Researcher: The target is a DUF3224 domain-containing protein from Gammaproteobacteria, and the site is mostly β-strand, with greasy side chains lying among polar and charged ones. How can a helical minibinder of 79 residues cover the first kind while accommodating the second?

The target sequence is: MKASGTFDINLDPQNDAFAPVGRIIIDKTYLGDLSGSGIGQMISKRTPDGHAAYAAIEEFNGELNGKSGGFTLLHQGLMSADSQQLHIQIIEGSGHGDLVGISGTLDIIQSEQSHSYQLHFELSED

The starting binder is: GELAVLNKFRYFQFLSASLGIDFDEKVVYEVISILEEEYDKLTEEERKKIIREVAKKHNINYSEEKIEKAARILEVIFQ

Predicted complex (target, then binder):
Amino acid sequence: MKASGTFDINLDPQNDAFAPVGRIIIDKTYLGDLSGSGIGQMISKRTPDGHAAYAAIEEFNGELNGKSGGFTLLHQGLMSADSQQLHIQIIEGSGHGDLVGISGTLDIIQSEQSHSYQLHFELSED
Amino acid sequence: GELAVLNKFRYFQFLSASLGIDFDEKVVYEVISILEEEYDKLTEEERKKIIREVAKKHNINYSEEKIEKAARILEVIFQ
Repeated sequence: MKASGTFDINLDPQNDAFAPVGRIIIDKTYLGDLSGSGIGQMISKRTPDGHAAYAAIEEFNGELNGKSGGFTLLHQGLMSADSQQLHIQIIEGSGHGDLVGISGTLDIIQSEQSHSYQLHFELSED
Repeated sequence: GELAVLNKFRYFQFLSASLGIDFDEKVVYEVISILEEEYDKLTEEERKKIIREVAKKHNINYSEEKIEKAARILEVIFQ
């Protein structure tokens, strides 16, 4: 099953003294087939030679196609000189409300005018 | 140096892509080049002014919200 839409995002960078990583508190507002909030934290690091990684945990609460509930997203990103890999997945067992049993992955689509997403998901009951 | 600027530029592009926020590559590279030696000498408002002016130089008129998002990412880049 597919769900699509846009989001707005607020970024709150943190200054963790002596921490070896960057950290950002993330606050998304989802619009479209997902409607609600995504609140999370992102940590990231770059190497001197231009590689990088990020990880994030994001909690969605709201509606998916009119079904009320939530779930947790795990983000994993890797950058090398010649490639970038981004994987965002629903943590199995994190679904609640009408979204119990949800699983899937999220794609983020970068655009100059909007921030778009596509969720590929399944509900185990159906 | 130039390598340090390039590494910060690539890191910015990676973070912005991961956050779903698109910025013009020429604007980002030039802003980072200016800030490489000046970042800690400037206020947040002075950094935003640089972003706005560089974008205008490239015929881009970013909203104040988009300028704010760029400034937030740069805070991580320059830690």

Modeller: Every structure and binding outcome here is computed, and none has been measured. The binder's first helix lies against the strands, the following loop meets target Q110 to H115, and the fourth helix reaches target L11 and P13.

Researcher: Say whether S18G raises predicted binding.

Modeller: It does. Binder S18, in the first helix, rests against target Y54, whereas glycine only grazes Y54, L86 and I108. Binder L15 now meets Y54, and binder R10 gains a hydrogen bond to the target G50 backbone. Removing the side chain may let the helix settle better. This mutant becomes the current lead.

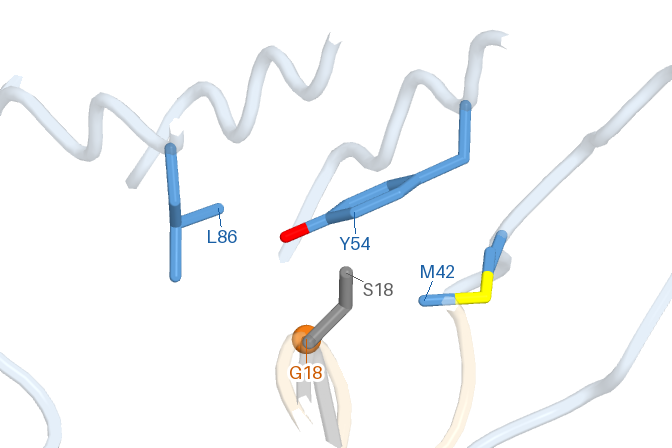
S18G with target M42, Y54 and L86, showing the old side chain in gray, the new in orange and the target's residues in blue. Each close-up shows one of several predicted models, with close polar atoms joined by dashes; the description keeps to bonds found in a majority of the models.

Researcher: Which direction does predicted binding move with L19V?

Modeller: Downward. Binder L19 ends the first helix in a hydrophobic patch of target I9, L11, I26 and M42. Valine, a carbon shorter, no longer reaches I26, and binder L15 leaves target Y54. The patch seems to need leucine's reach.

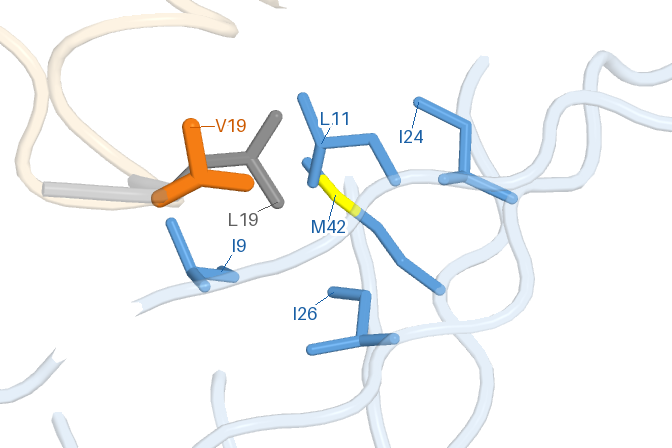
L19V with target I9, L11, I24, I26 and M42.

Researcher: Describe the predicted consequence of A17K, L19F and K66E together.

Modeller: Decline, and a large one. Phenylalanine keeps leucine's partners and adds target I24, yet binder Y11 and L15 lose contacts, so its bulk may shift the helix. Binder K17 only skims the target, and position 66 loses its faint touch on target E112. No edit can be blamed individually.

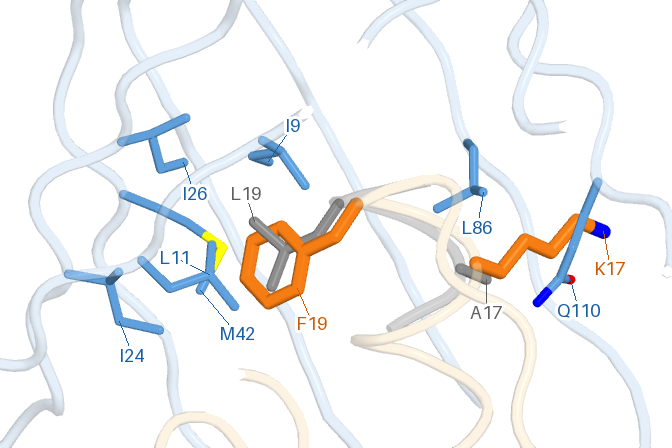
L19F and A17K with target I9, L11, I24, I26, M42, L86 and Q110.

Researcher: Claim: the mutant with R10E, L19R and R72K is predicted to bind better than the current lead. Agree or disagree?

Modeller: Disagree; it fares far worse, with no reliable bound arrangement. In the lead, binder R10 hydrogen-bonds to the backbone of target G50, S80 and A81, and binder R72 to that of target L11. Glutamate cannot donate such bonds, and arginine at 19 would bring charge into the hydrophobic patch. Either could plausibly hurt.

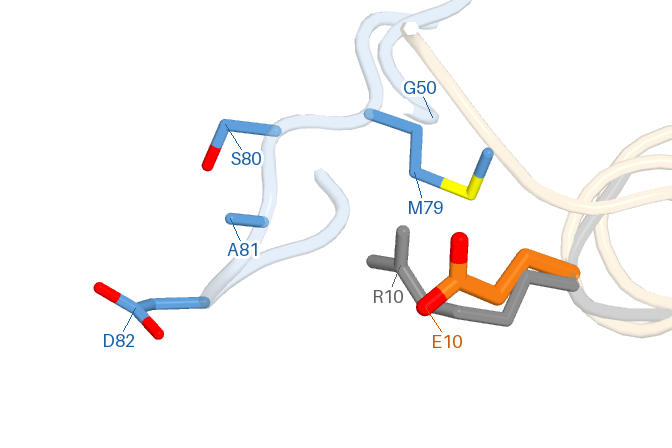
R10E, laid onto the earlier design's pose, with target G50, M79, S80, A81 and D82.

Researcher: Is the mutant with N7L, K8V and D22K expected to keep, gain or lose binding?

Modeller: Likely to gain it. Binder position 7 trades a hydrogen bond to the target P48 backbone for contact with target D49. Valine at 8 removes a positive charge near target R46, and lysine at 22 removes a negative one near target E112 while still lying along Q110 to E112. Relief of repulsion may help, though the credit can't be divided. These edits join S18G in the current lead.

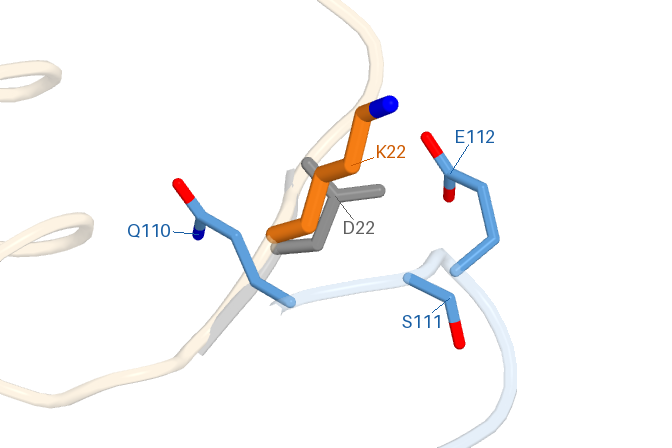
D22K with target Q110, S111 and E112.

Researcher: Say whether A17K alone raises predicted binding.

Modeller: It doesn't; binding is about flat. Binder A17 hardly reaches the target, while lysine lies against target L86 and Q110. Binder L15 loses target Y54, perhaps offsetting that. A17K therefore seems an unlikely sole cause of the earlier drop. The lead keeps alanine.

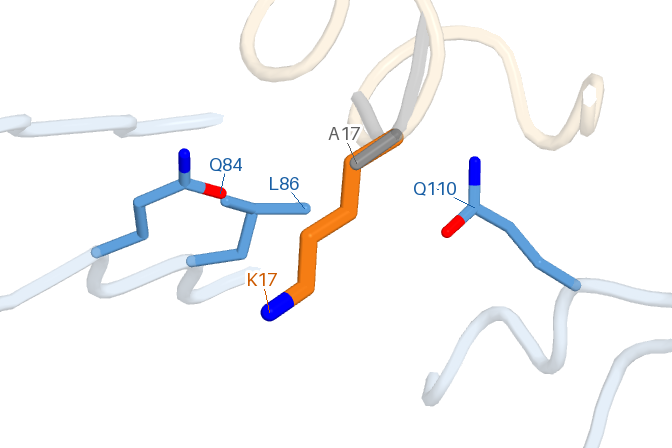
A17K with target Q84, L86 and Q110.

Researcher: Which way does predicted binding move with R10K?

Modeller: Nowhere much. Binder R10 leans on target M79 and A81 and hydrogen-bonds to the S80 and A81 backbone. Lysine retains the M79 contact and the A81 bond, so a long chain with a positive, hydrogen-donating tip appears sufficient. Arginine stays.

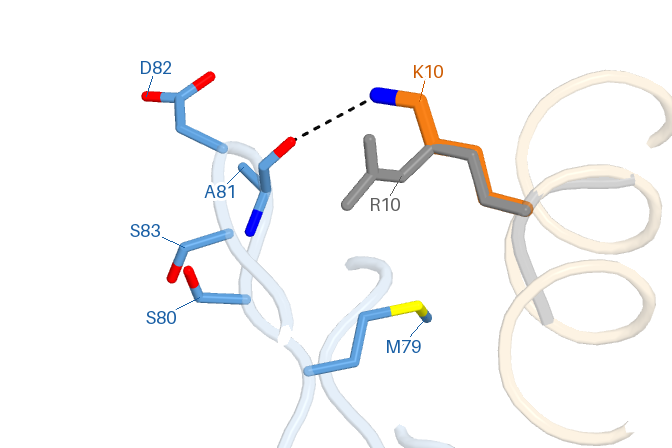
R10K with target M79, S80, A81, D82 and S83.

Researcher: Give me a word for the predicted effect of R10Y, Y11L and L19W.

Modeller: Decline, a steep one, leaving no trustworthy pose. The edits remove binder R10's flexible reach and binder Y11's ring and hydroxyl, which engage target S44 to R46. Tryptophan may also crowd the patch that holds binder L19. Their shares can't be separated.

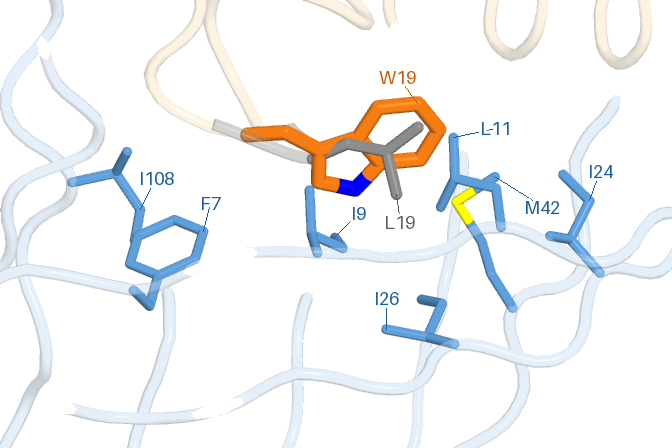
L19W with target F7, I9, L11, I24, I26, M42 and I108.

Researcher: Claim: R10L, L15F and Y62K together improve predicted binding. Agree or disagree?

Modeller: Disagree; it is far worse, and the binder's placement becomes uncertain. Leucine cannot make binder R10's hydrogen bonds, and phenylalanine adds bulk where binder L15 meets target Y54. Binder Y62, in a loop, only brushes target E112, so I suspect the helix edits more.

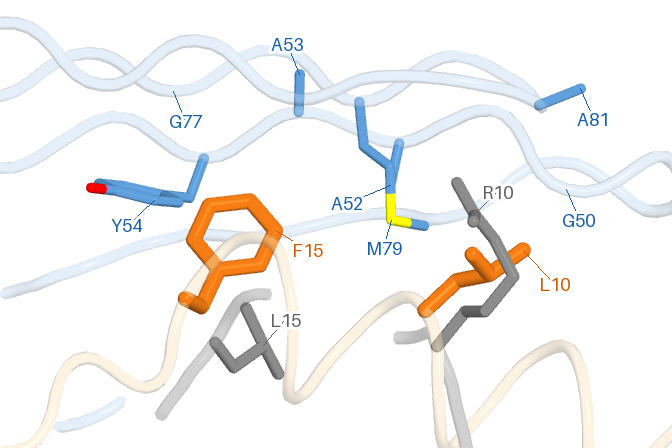
R10L and L15F, laid onto the earlier design's pose, with target G50, A52, A53, Y54, G77, M79 and A81.

Researcher: Should I expect Y11E, L15F and D24Q to keep, gain or lose binding?

Modeller: Likely to lose it, heavily. Binder Y11 hydrogen-bonds to target S44 and the K45 backbone and covers K45, R46, A52 and M79. Glutamate holds only R46, through a salt bridge. Binder F15 adds target S44, and binder Q24 replaces repulsion from target E112 with a hydrogen bond, but binder L19 loses target M42. The new polar pairings apparently don't repay the lost coverage.

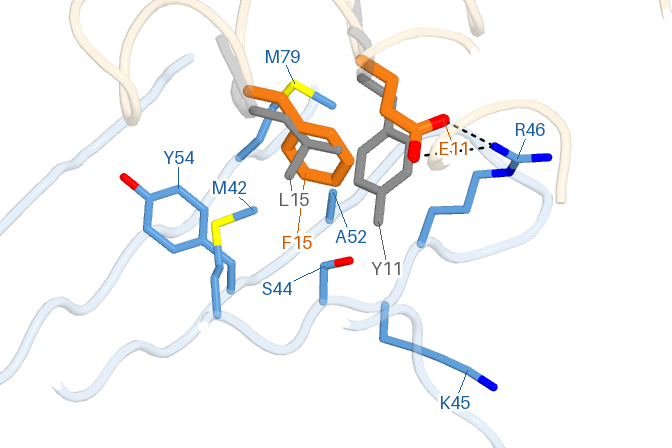
Y11E and L15F with target M42, S44, K45, R46, A52, Y54 and M79.

Researcher: Say whether Y11I raises predicted binding.

Modeller: It doesn't; it lowers it sharply. Isoleucine still touches target R46 and M79 but gives up K45, A52 and the hydrogen bonds. With this edit isolated, hydrophobicity alone looks inadequate at binder position 11.

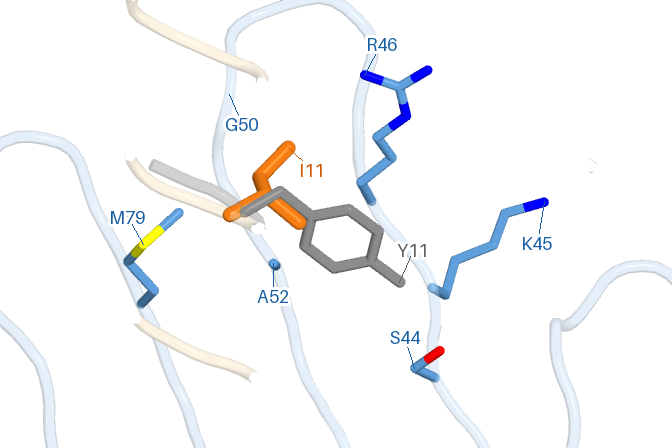
Y11I with target S44, K45, R46, G50, A52 and M79.

Researcher: Which direction does predicted binding take with L15Y, K69H and V76M?

Modeller: Downward. Binder position 15 switches from target Y54 to S44, and binder Y11 loses its bonds to target S44 and K45, as though displaced by the new ring. In the fourth helix, H69 hydrogen-bonds to the target I9 backbone, while M76 keeps target I24 but loses P13 and G22. Either helix could account for the loss.

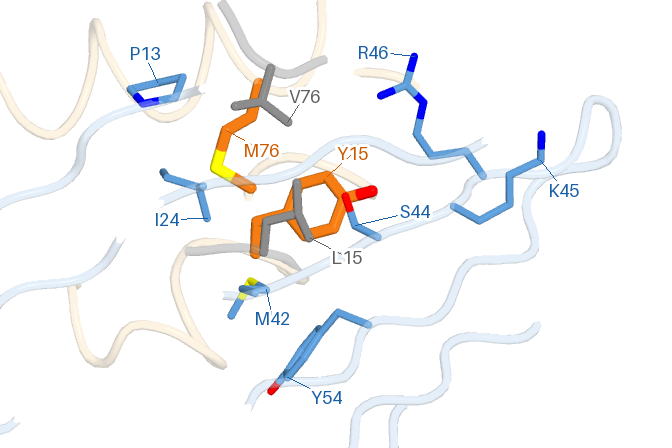
V76M and L15Y with target P13, I24, M42, S44, K45, R46 and Y54.

Researcher: What is the predicted consequence of I21W?

Modeller: Decline, and a severe one. In the loop after the first helix, tryptophan meets target I9 and H115 and keeps the backbone bond to Q110, just as isoleucine does. Binder E65 comes near the like charge of target D8, but the contacts don't really explain so large a drop.

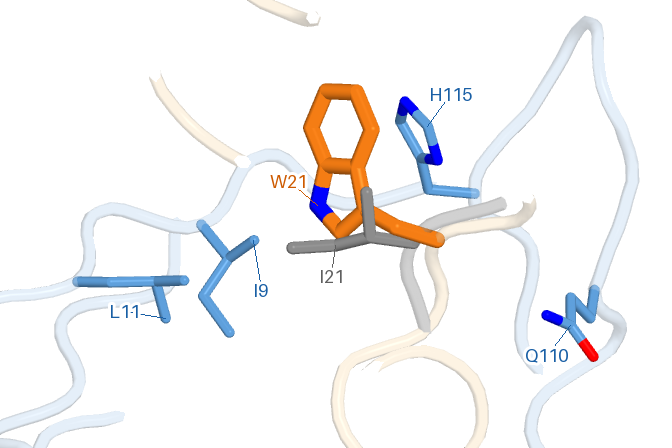
I21W with target I9, L11, Q110 and H115.

Researcher: Claim: Y11K is predicted to be a better binder than the current lead. Agree or disagree?

Modeller: Disagree; it is much worse. Lysine retains only target R46 and puts a positive charge beside it. Since glutamate and isoleucine also fare badly here, losing tyrosine probably matters more than the repulsion.

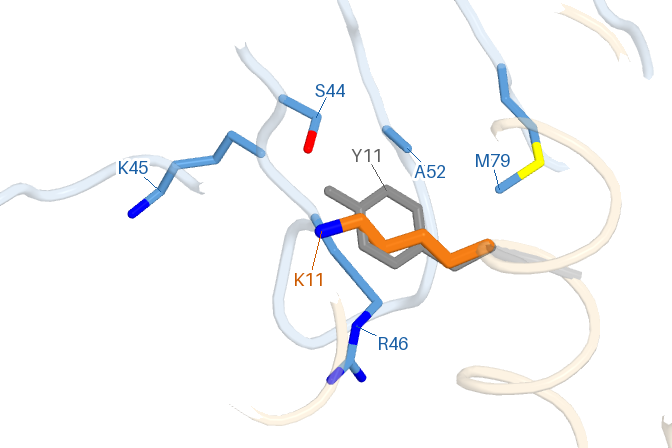
Y11K with target S44, K45, R46, A52 and M79.

Researcher: Would R10A, Y62R and E75H be expected to keep, gain or lose binding?

Modeller: Likely to lose a great deal. Alanine still touches target M79 but lacks binder R10's hydrogen bonds. Binder R62 finds no lasting partner, and position 75 leaves target P13. Binder L19 and I21 both lose target I9, suggesting a wider shift that I can't assign to one edit.

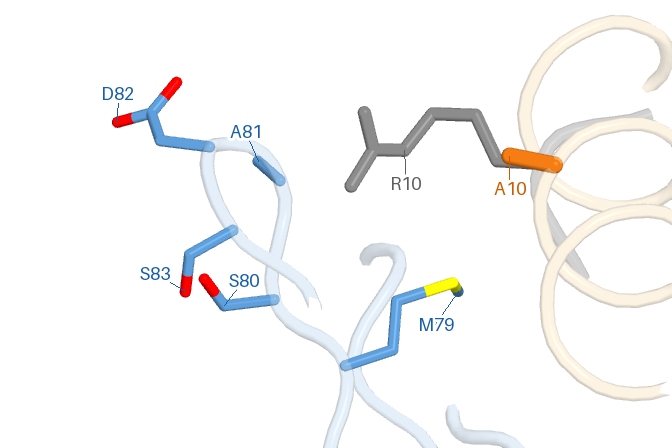
R10A with target M79, S80, A81, D82 and S83.

Researcher: Say whether Y11Q raises predicted binding.

Modeller: It doesn't; it lowers it greatly. Glutamine hydrogen-bonds to target R46 but abandons S44, K45, A52 and M79. A polar tip is seemingly no substitute for a broad ring spanning these residues.

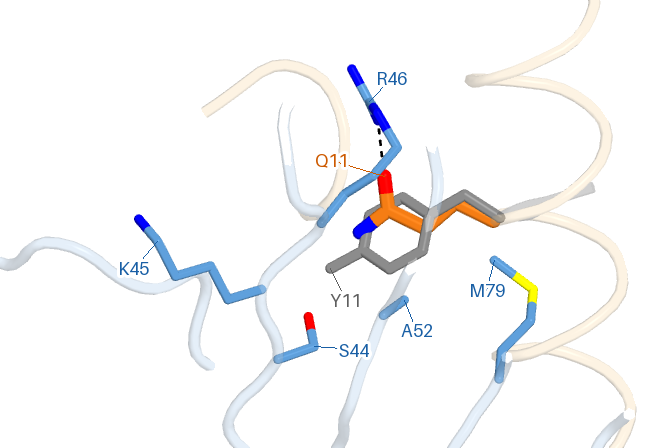
Y11Q with target S44, K45, R46, A52 and M79.

Researcher: Where does predicted binding go with R10H, L15A and F23Y?

Modeller: Far downward. Binder H10 only grazes target M79, binder A15 no longer reaches target Y54, and binder Y11 loses target M79 and its K45 bond. Position 23 stays marginal, near target E112. The shortened helix side chains are the likelier causes.

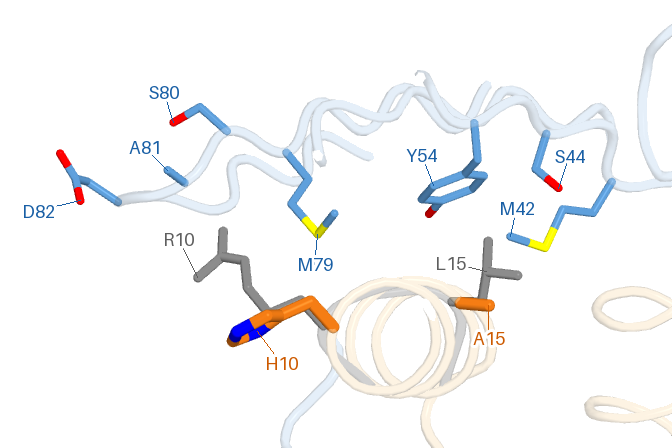
R10H and L15A with target M42, S44, Y54, M79, S80, A81 and D82.

Researcher: Sum up the predicted effect of Y11F, L19F and K22D.

Modeller: Decline. Binder F11 still covers target K45, R46 and A52 but loses M79 and the hydrogen bonds. Binder F19 adds target I24 while binder L15 again loses target Y54, and binder D22 restores negative charge near target E112. The drop is milder than with any nonaromatic residue at 11, hinting that the ring does much of the work.

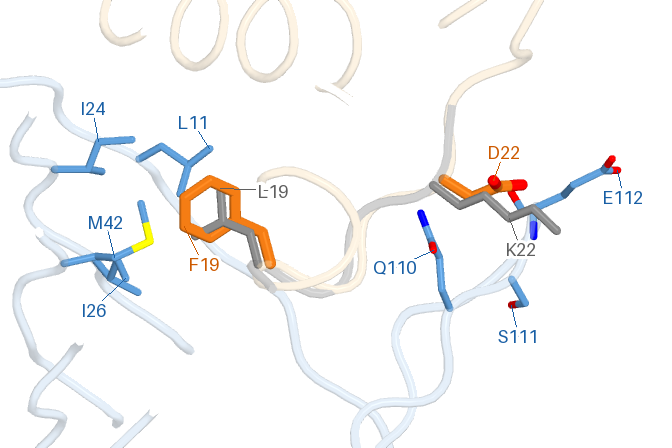
L19F and K22D with target L11, I24, I26, M42, Q110, S111 and E112.

Researcher: Claim: V8K, A17K and D40E give better predicted binding. Agree or disagree?

Modeller: Disagree; it's about equal, and the lead stands. Binder K8 brings back positive charge near target R46, binder K17 meets target L86 and Q110, and position 40, in the second helix, stays clear of the target. Unless effects cancel, K8V probably contributes little to the earlier gain.

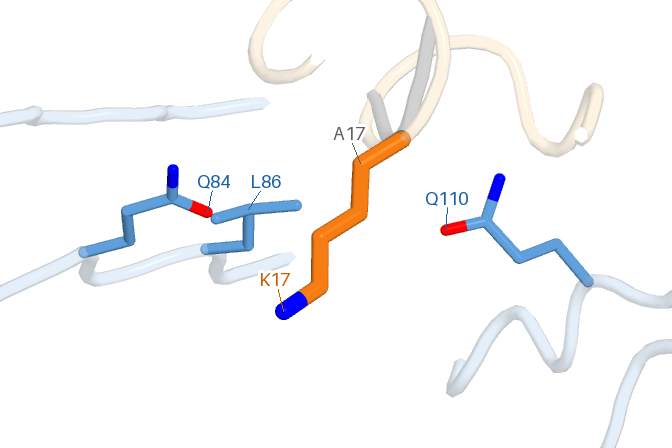
A17K with target Q84, L86 and Q110.

Researcher: Which design is best overall?

Modeller: The one carrying N7L, K8V, S18G and D22K. It has a confidently modelled interface and is predicted to bind far better than the start.

Its sequence is: GELAVLLVFRYFQFLSAGLGIKFDEKVVYEVISILEEEYDKLTEEERKKIIREVAKKHNINYSEEKIEKAARILEVIFQ

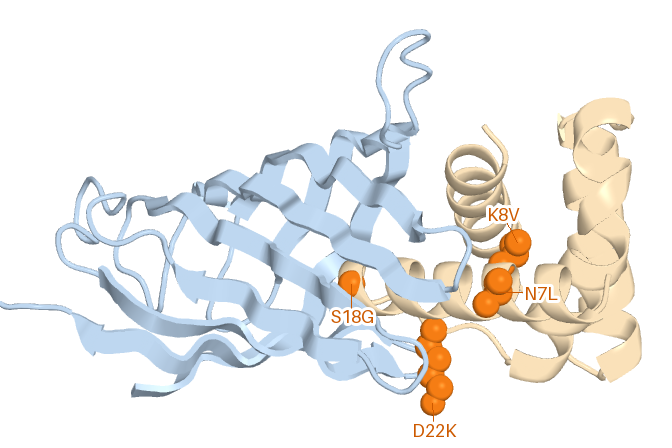
The final complex, with the target pale blue, the binder pale orange and side chains that differ from the start as orange spheres.

Researcher: So what does this target want from a binder?

Modeller: The predictions favor a closely fitted first helix. They want tyrosine at binder position 11, spanning target S44 to R46, A52 and M79, and arginine or lysine at 10, reaching the backbone around target A81. Glycine beats serine at 18, and leucine suits 19, in the patch of target I9, L11, I26 and M42. Leucine at 15 also looks suitable, though it changes only alongside other edits. Binder F14, against target A52 to Y54 and G77 to M79, is central but untested.

Beyond that helix, they favor isoleucine at 21 and, as a pair not separated, leucine at 7 and lysine at 22. The fourth helix adds coverage of target I9, L11, P13 and I24, while binder positions 8 and 17 seem tolerant. They argue against nonaromatic residues at 11, valine at 19 and tryptophan at 21, and more tentatively against rings at 15 or 19 and acid beside target E112. An added contact is seldom favored when neighboring residues lose theirs.